User: The target is a DUF3261 domain-containing protein from Gammaproteobacteria: MRYLLPAMLCLLSGCSLFSPAPDLPPALALLPPSEGPAPVLLKQTVAMEAQGERFQFLVVSRFDAKQARLVALMPTGQQLTALEYDGTYLQQSVAVPLELPGRAILATIQFALWPQASVRKHYPAVQGWTLRLEANRRQLWHHGARFLDIVQEVDTTRVRNYPGEYQVIIKTLEQKDLEQ
The starting design is a 68-residue minibinder: SNLPPWAQVMLAKALITIAAIRDRIENRGISPDEPETRALIEEAERMYRLLKRHYGDDAIDLLRRAVQ

Modelled complex:
């Protein structure tokens, strides 16, 4: 009898057990540069499709064991943003005084490009992640809800982000293997 | 920010495009009818329509605050 009132008040007070699920998607993991691909310079076009519209960017990336660097450019050549991740600190510059989702941008690219062993290590099931990693397709769920679906074709990578309600088409214009 | 990722990217792209248009017209004396400038204006109008569809009149306020 004495435990019913405290338990009911806990239920009514919105304890974590009775809180509605957050509307925001969970944060994607940043993967260590040291676990990344062999050193590479990539030049890519990126088309983001959202809400019935399509927007294009040029993306130049450099990945090596020490850093993951990415610069997104407007088609006119102006920089939109730059990201640098050293395994501990993510630094982002934005050409305008706005927030951009730099962690989500980099984490998504890493999910697509990092070795599968690195992806498995940093998306553990105990945190609600489920993975399906195939030669040309990578899928991610969080608590059974679809999160990412990435399909690799010859020179095209297609990314679908379900919580974000967008997709991205990445075409590689140039890949230069680096000697480090 | 409470904006979804696509809206954050869109707003930043819109601001850069608007700044480029203003630089071409106001600082460089290029006609708004010049084909490259016209293309930038059309791109800015597309992004504005998308933001307005989702945020109504608040889209103008978002752009104005960001330009200041």
């Amino acid at each position: 009898m004495r435990y019913l009132l405290p338990a009911m008040l806990c239920l009514l007070s919105g304890c974590s057990l009775f809180s509605p699920a957050p509307d925001l998607p969970p944060a994607l993991a940043l993967l260590p540069p040291s676990e990344g691909p062999a050193p590479v310079l990539l030049k890519q076009t990126v088309a983001m499709e959202a809400q019935g519209e399509r927007f294009q960017f040029l993306v130049v990336s450099r990945f090596d064991a020490k850093q993951a660097r990415l610069v997104a450019l407007m088609p006119t050549g102006q920089q939109l943003t730059a990201l640098e991740y050293d395994g501990t600190y993510l630094q982002q510059s934005v050409a305008v005084p706005l927030e951009l989702p730099g962690r989500a941008i980099l984490a998504t690219i890493q999910f697509a490009l990092w070795p599968q062993a690195s992806v498995r290590k940093h998306y553990p099931a105990v945190q609600g992640w489920t993975l399906r990693l195939e030669a040309n397709r990578r899928q991610l769920w969080h608590h059974g809800a679809r999160f990412l679906d990435i399909v690799q074709e010859v020179d095209t990578t297609r990314v679908r982000n379900y919580p974000g309600e967008y997709q991205v088409i990445i075409k590689t214009l140039e890949q230069k293997d680096l000697e480090q | 920010s409470n904006l979804p990722p696509w809206a954050q990217v869109m707003l930043a792209k819109a601001l850069i495009t608007i700044a480029a248009i203003r630089d071409r017209i106001e600082n460089r004396g290029i006609s708004p009818d010049e084909p490259e400038t016209r293309a930038l204006i059309e791109e800015a109008e597309r992004m504005y329509r998308l933001l307005k569809r989702h945020y109504g009149d608040d889209a103008i306020d978002l752009l104005r605050r960001a330009v200041q």
How does it sit?

Advisor: Its first helix lies across a largely nonpolar target surface that includes M48, F55, F57, M74, V96 and L100. Its second helix meets target Q51, E53 and F55. Every structure and outcome here is a computed prediction, not a measurement.

User: Taking the best design so far as the parent each time, what does L50A do?

Advisor: Binder L50, in helix 2, rests against target E53 and F55. The mutant scores level with the parent. Alanine keeps only E53, and the binder shifts, perhaps offsetting the loss.

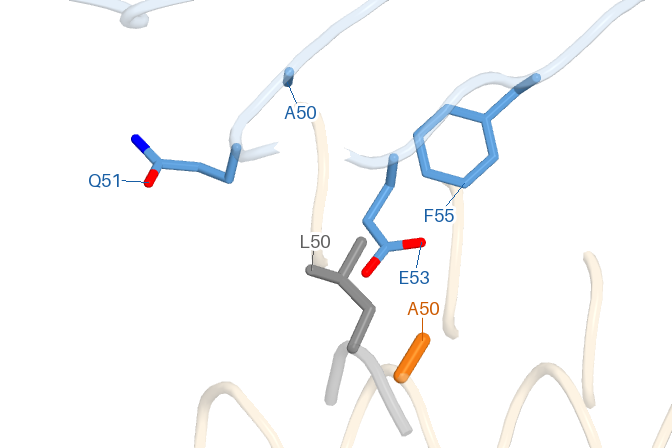
L50A near target E53 and F55, with the old side chain gray, the new one orange and target residues blue. Throughout, dashed lines are the polar contacts of just the one model drawn; a bond that most other predictions lack is treated as absent in the text.

User: What about S1Y, L11R, L40T and L50Y together?

Advisor: Binder S1 and L40 graze target E99 and T76 respectively, while L11 touches L98 and L50 touches E53 and F55. Predicted affinity decreases. No reliable pose emerges, so no single mutation can be blamed.

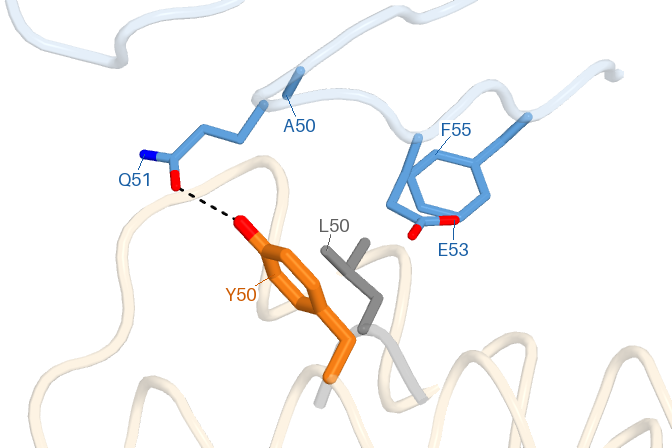
L50Y beside target Q51, E53 and F55.

User: And A12F?

Advisor: Binder A12, in helix 1, faces target L100. This mutant scores below the parent. Its placement is uncertain, but a phenyl ring probably needs more room than this spot offers.

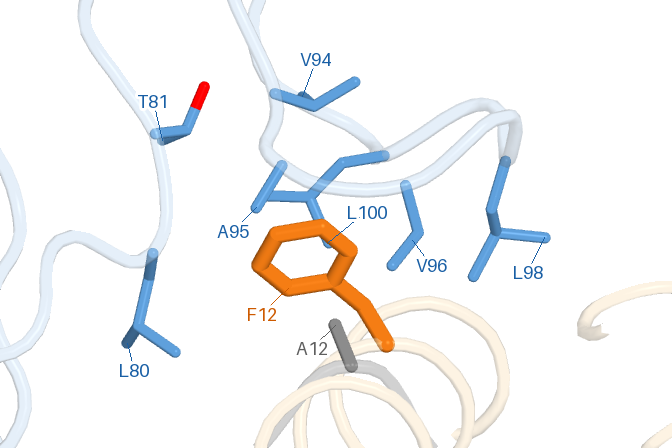
A12F among target V96, L98 and L100.

User: How does W6F fare?

Advisor: Binder W6, early in helix 1, touches target A50 and Q51. Predicted affinity increases, and the mutant becomes the parent. In a shifted pose, phenylalanine contacts target M48, E49, A50, E53 and F55. The smaller ring seems to settle better against these strands, although binder Q8 loses its hydrogen bond to the target's E99 backbone.

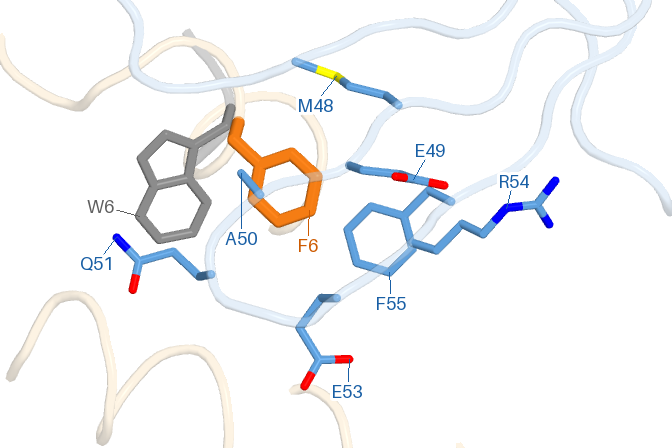
W6F against target M48, A50 and F55.

User: What happens with V9I, I16H, A20T and L50R?

Advisor: Binder V9 contacts target M48 and F57, and I16 sits among M74, Q78, L80 and V96. Binder A20 brushes Q78, and L50 meets E53. The mutant scores far below the parent and has no dependable pose. Polar histidine in a mostly greasy patch is one plausible cause, though it is not tested alone.

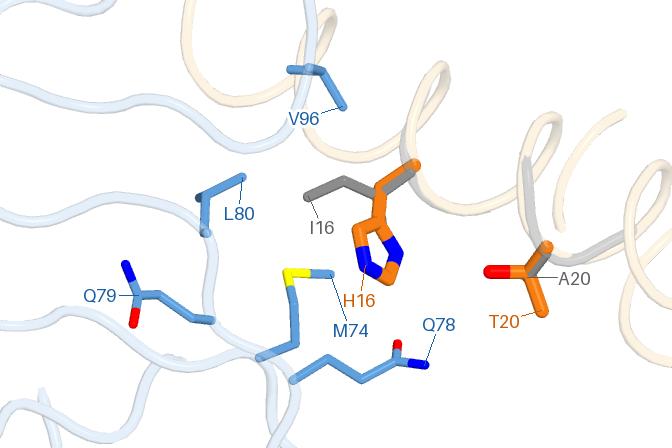
I16H and A20T near target M74, Q78 and L80.

User: And L15A?

Advisor: Binder L15, in helix 1, leans on target V96 and L98. The mutant scores above the parent and replaces it. Alanine retains V96, while binder Y55 gains a hydrogen bond to target Q51 and binder A66 reaches target P97. Less bulk may let the helices seat more closely.

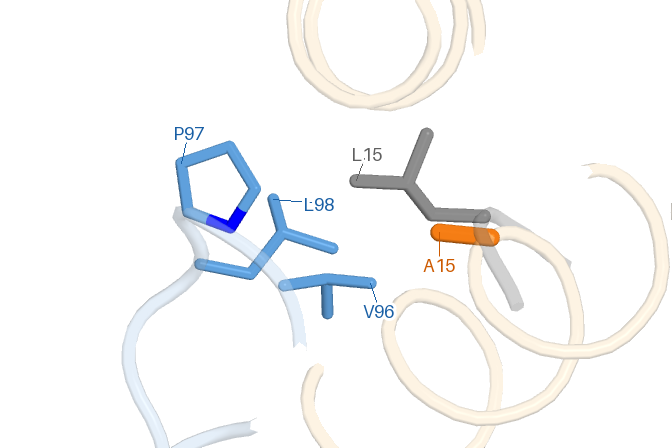
L15A beside target V96, P97 and L98.

User: What does M10A do?

Advisor: Binder M10, in helix 1, lies on target F55. Predicted affinity increases, so the mutation is carried forward. Alanine still touches F55, and binder L50 now does too, suggesting that the shorter side chain makes room for its neighbour.

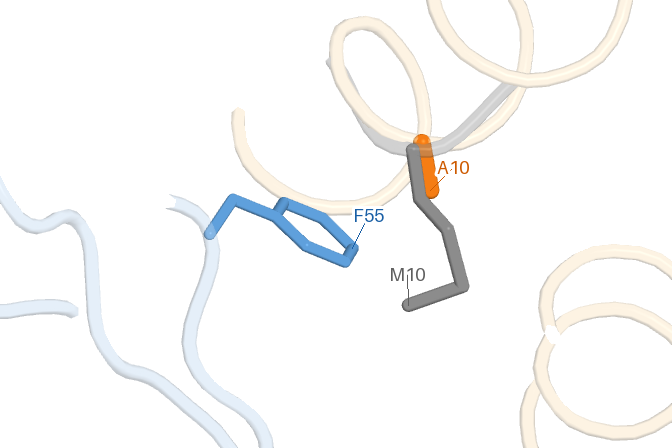
M10A next to target F55.

User: How about F6L, L40S, L50K and A66V?

Advisor: Binder F6 covers the target strands around M48 and F55, L40 touches T76, L50 meets E53 and F55, and A66 meets P97 and L98. Predicted affinity decreases sharply. Leucine keeps only target M48 and A50, serine loses T76, and lysine forms a salt bridge with E53 but leaves F55. Valine keeps both contacts. Lost nonpolar packing probably outweighs the new charge pair, though the effects cannot be separated.

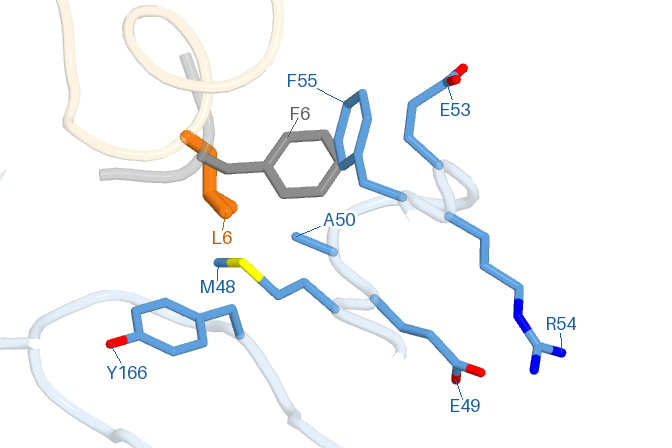
F6L near target M48, A50 and F55.

User: And A20I?

Advisor: Binder A20, further along helix 1, touches target Q78. Predicted affinity is essentially unchanged. Isoleucine also touches Q78, but binder I16 loses Q78 and V96, so the extra bulk may simply trade contacts.

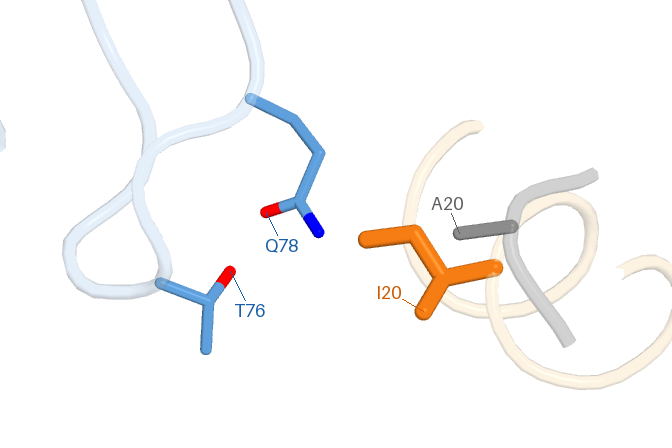
A20I beside target T76 and Q78.

User: What does L50A do in this parent?

Advisor: Binder L50 again spans target E53 and F55. This time the mutant scores below the parent. Alanine loses F55, which may matter more now that binder position 10 is also small.

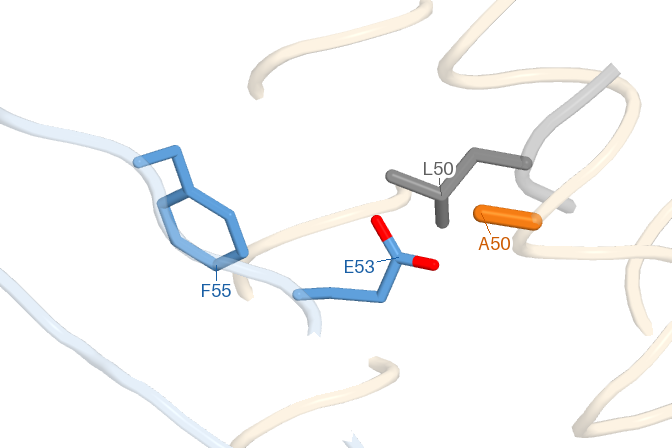
L50A against target E53 and F55.

User: And Y55T?

Advisor: Binder Y55, in helix 2, rests against target Q51 and hydrogen bonds to it. The mutant scores far below the parent. Threonine, probably too short to reach, makes no lasting contact, and binder F6 loses target E49 and E53.

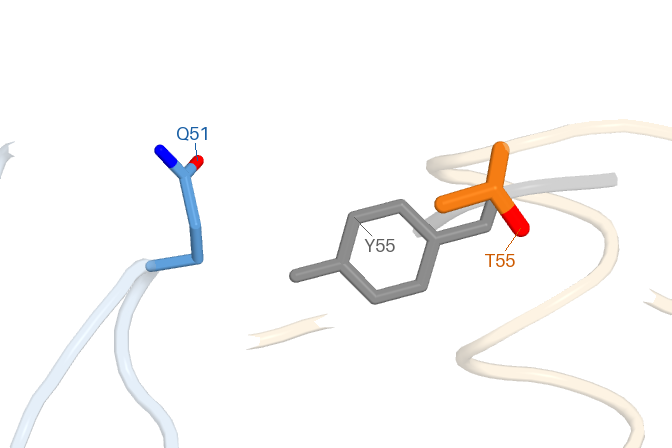
Y55T near target Q51.

User: What about A10M, I16L, A20I and L50A together?

Advisor: Binder A10 touches target F55, and L50 touches E53 and F55. Binder I16 contacts target M74, Q78, L80 and V96, with A20 also on Q78. Predicted affinity increases, and all four mutations pass into the new parent. Binder L16 swaps target Q78 for A95, I20 covers M74 and Q78, M10 lies on F55, and the new alanine keeps only E53. Binder K13 also gains a hydrogen bond to the target's Q56 backbone. Neither A20I nor L50A helps alone, so the mutations may work as pairs, 16 with 20 and 10 with 50, but their shares are unknown.

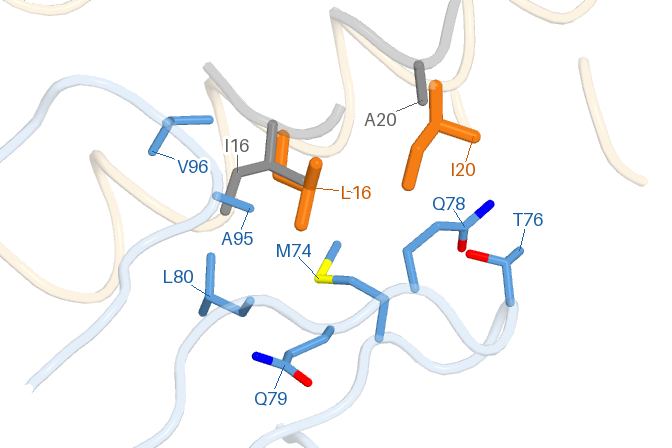
I16L and A20I among target M74, Q78, L80 and A95.

User: How does L62S fare?

Advisor: Binder L62, in helix 3, only skims target L98. The mutant scores about even with the parent. Serine is just as marginal, suggesting this position contributes little.

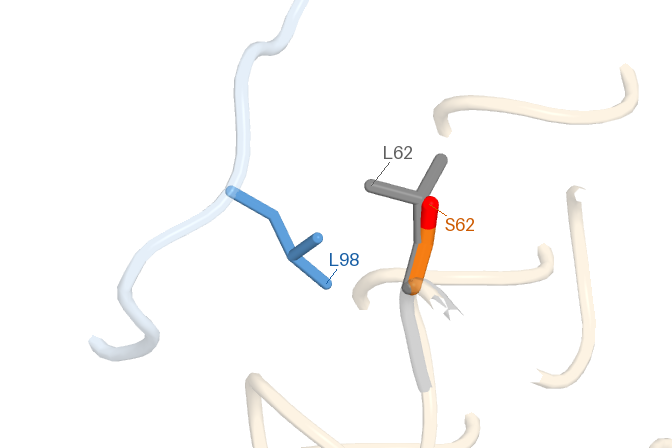
L62S near target L98.

User: And L40M?

Advisor: Binder L40, in helix 2, contacts target T76. Predicted affinity holds steady. Methionine keeps that contact, and either nonpolar side chain appears to serve.

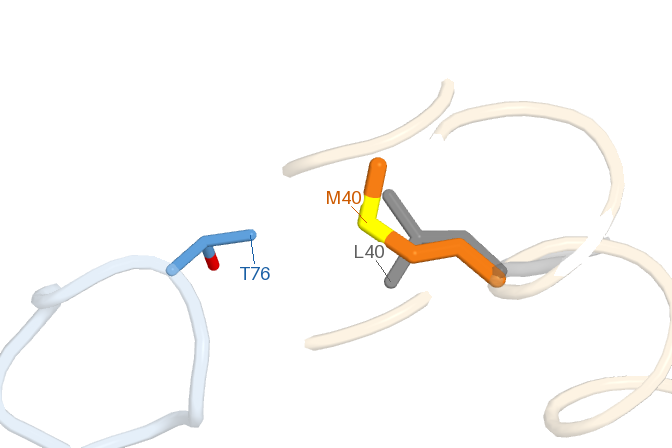
L40M beside target T76.

User: What does F6V do?

Advisor: Binder F6 touches target M48, E49, A50, E53, F55 and Y166. The mutant roughly ties with the parent. Valine gives up both glutamates but holds the four more hydrophobic partners, which may be the ones that count.

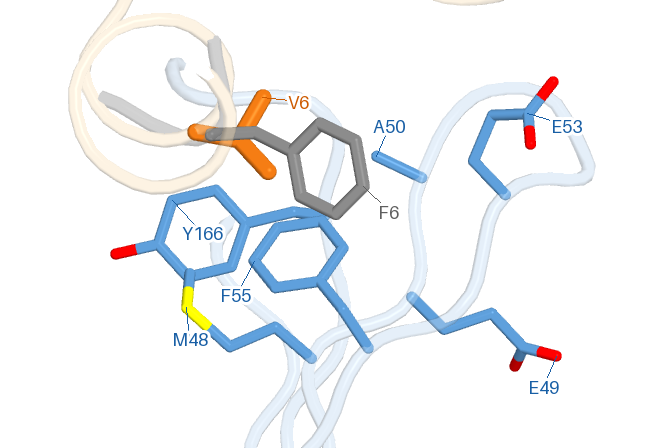
F6V among target M48, A50, F55 and Y166.

User: And P5V?

Advisor: Binder P5, near the start of helix 1, rests on target Y166. Predicted affinity hardly moves. Valine keeps Y166 and adds target P101, and the contacts do not explain why that brings no gain.

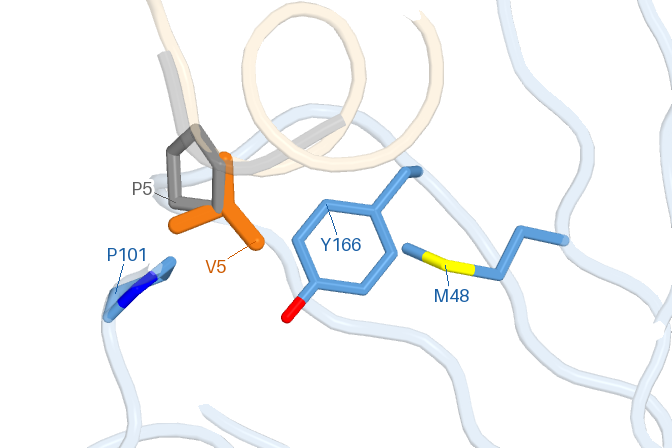
P5V near target P101 and Y166.

User: How about F6I?

Advisor: The parent still has F6 spread over the target strands around M48, F55 and Y166. The mutant scores about the same. Like valine, isoleucine holds target M48, A50, F55 and Y166, so a ring seems optional in this parent.

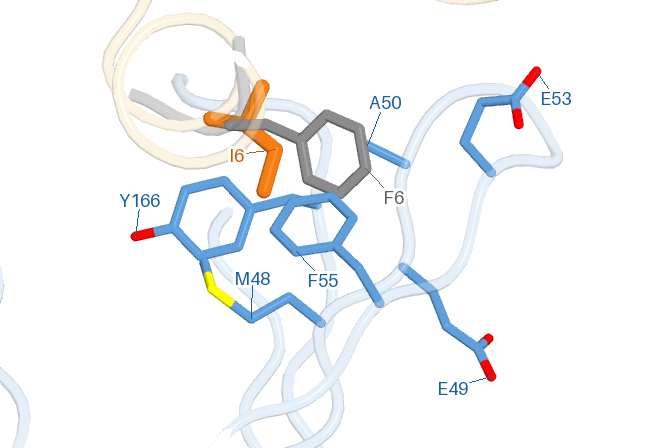
F6I against target M48, A50, F55 and Y166.

User: And E36S?

Advisor: Binder E36, in helix 2, makes glancing contact with target T76. Predicted affinity stays much as it is. Serine has no stable contact, but there is probably little to lose here.

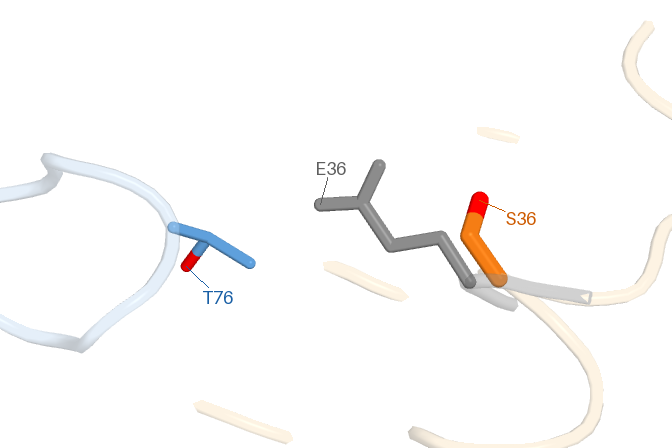
E36S near target T76.

User: Which design ranks highest overall?

Advisor: It carries W6F, L15A, I16L, A20I and L50A, with methionine back at position 10. It scores far above the start, and its interface is confidently predicted.
Its sequence is: SNLPPFAQVMLAKAALTIAIIRDRIENRGISPDEPETRALIEEAERMYRALKRHYGDDAIDLLRRAVQ

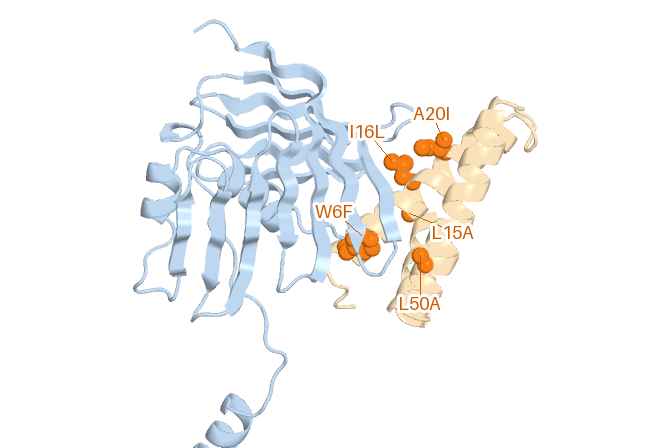
The whole final complex, with the target pale blue, the binder pale orange and side chains that differ from the start as orange spheres.

User: What does this target want from a binder?

Advisor: The predictions favor a mostly nonpolar face on helix 1, with each side chain sized to its spot. Binder position 6 prefers phenylalanine to tryptophan against target M48 and F55, and valine or isoleucine does about as well in the best design. Alanine suits binder positions 12 and 15, facing the target loop from V96 to L100, where the larger residues tried score lower. Binder L16 and I20 are favored as part of a combination, covering the patch around target M74.

Near target F55, the predictions lean toward one large side chain between binder positions 10 and 50, and against alanine at both. They also favor keeping binder Y55 for its reach toward target Q51, and avoiding a short replacement. Binder positions 5, 36, 40 and 62 tolerate the single mutations tried. Combinations that put charged or polar residues on the nonpolar contact face are best avoided, since predicted affinity decreases with each one tried.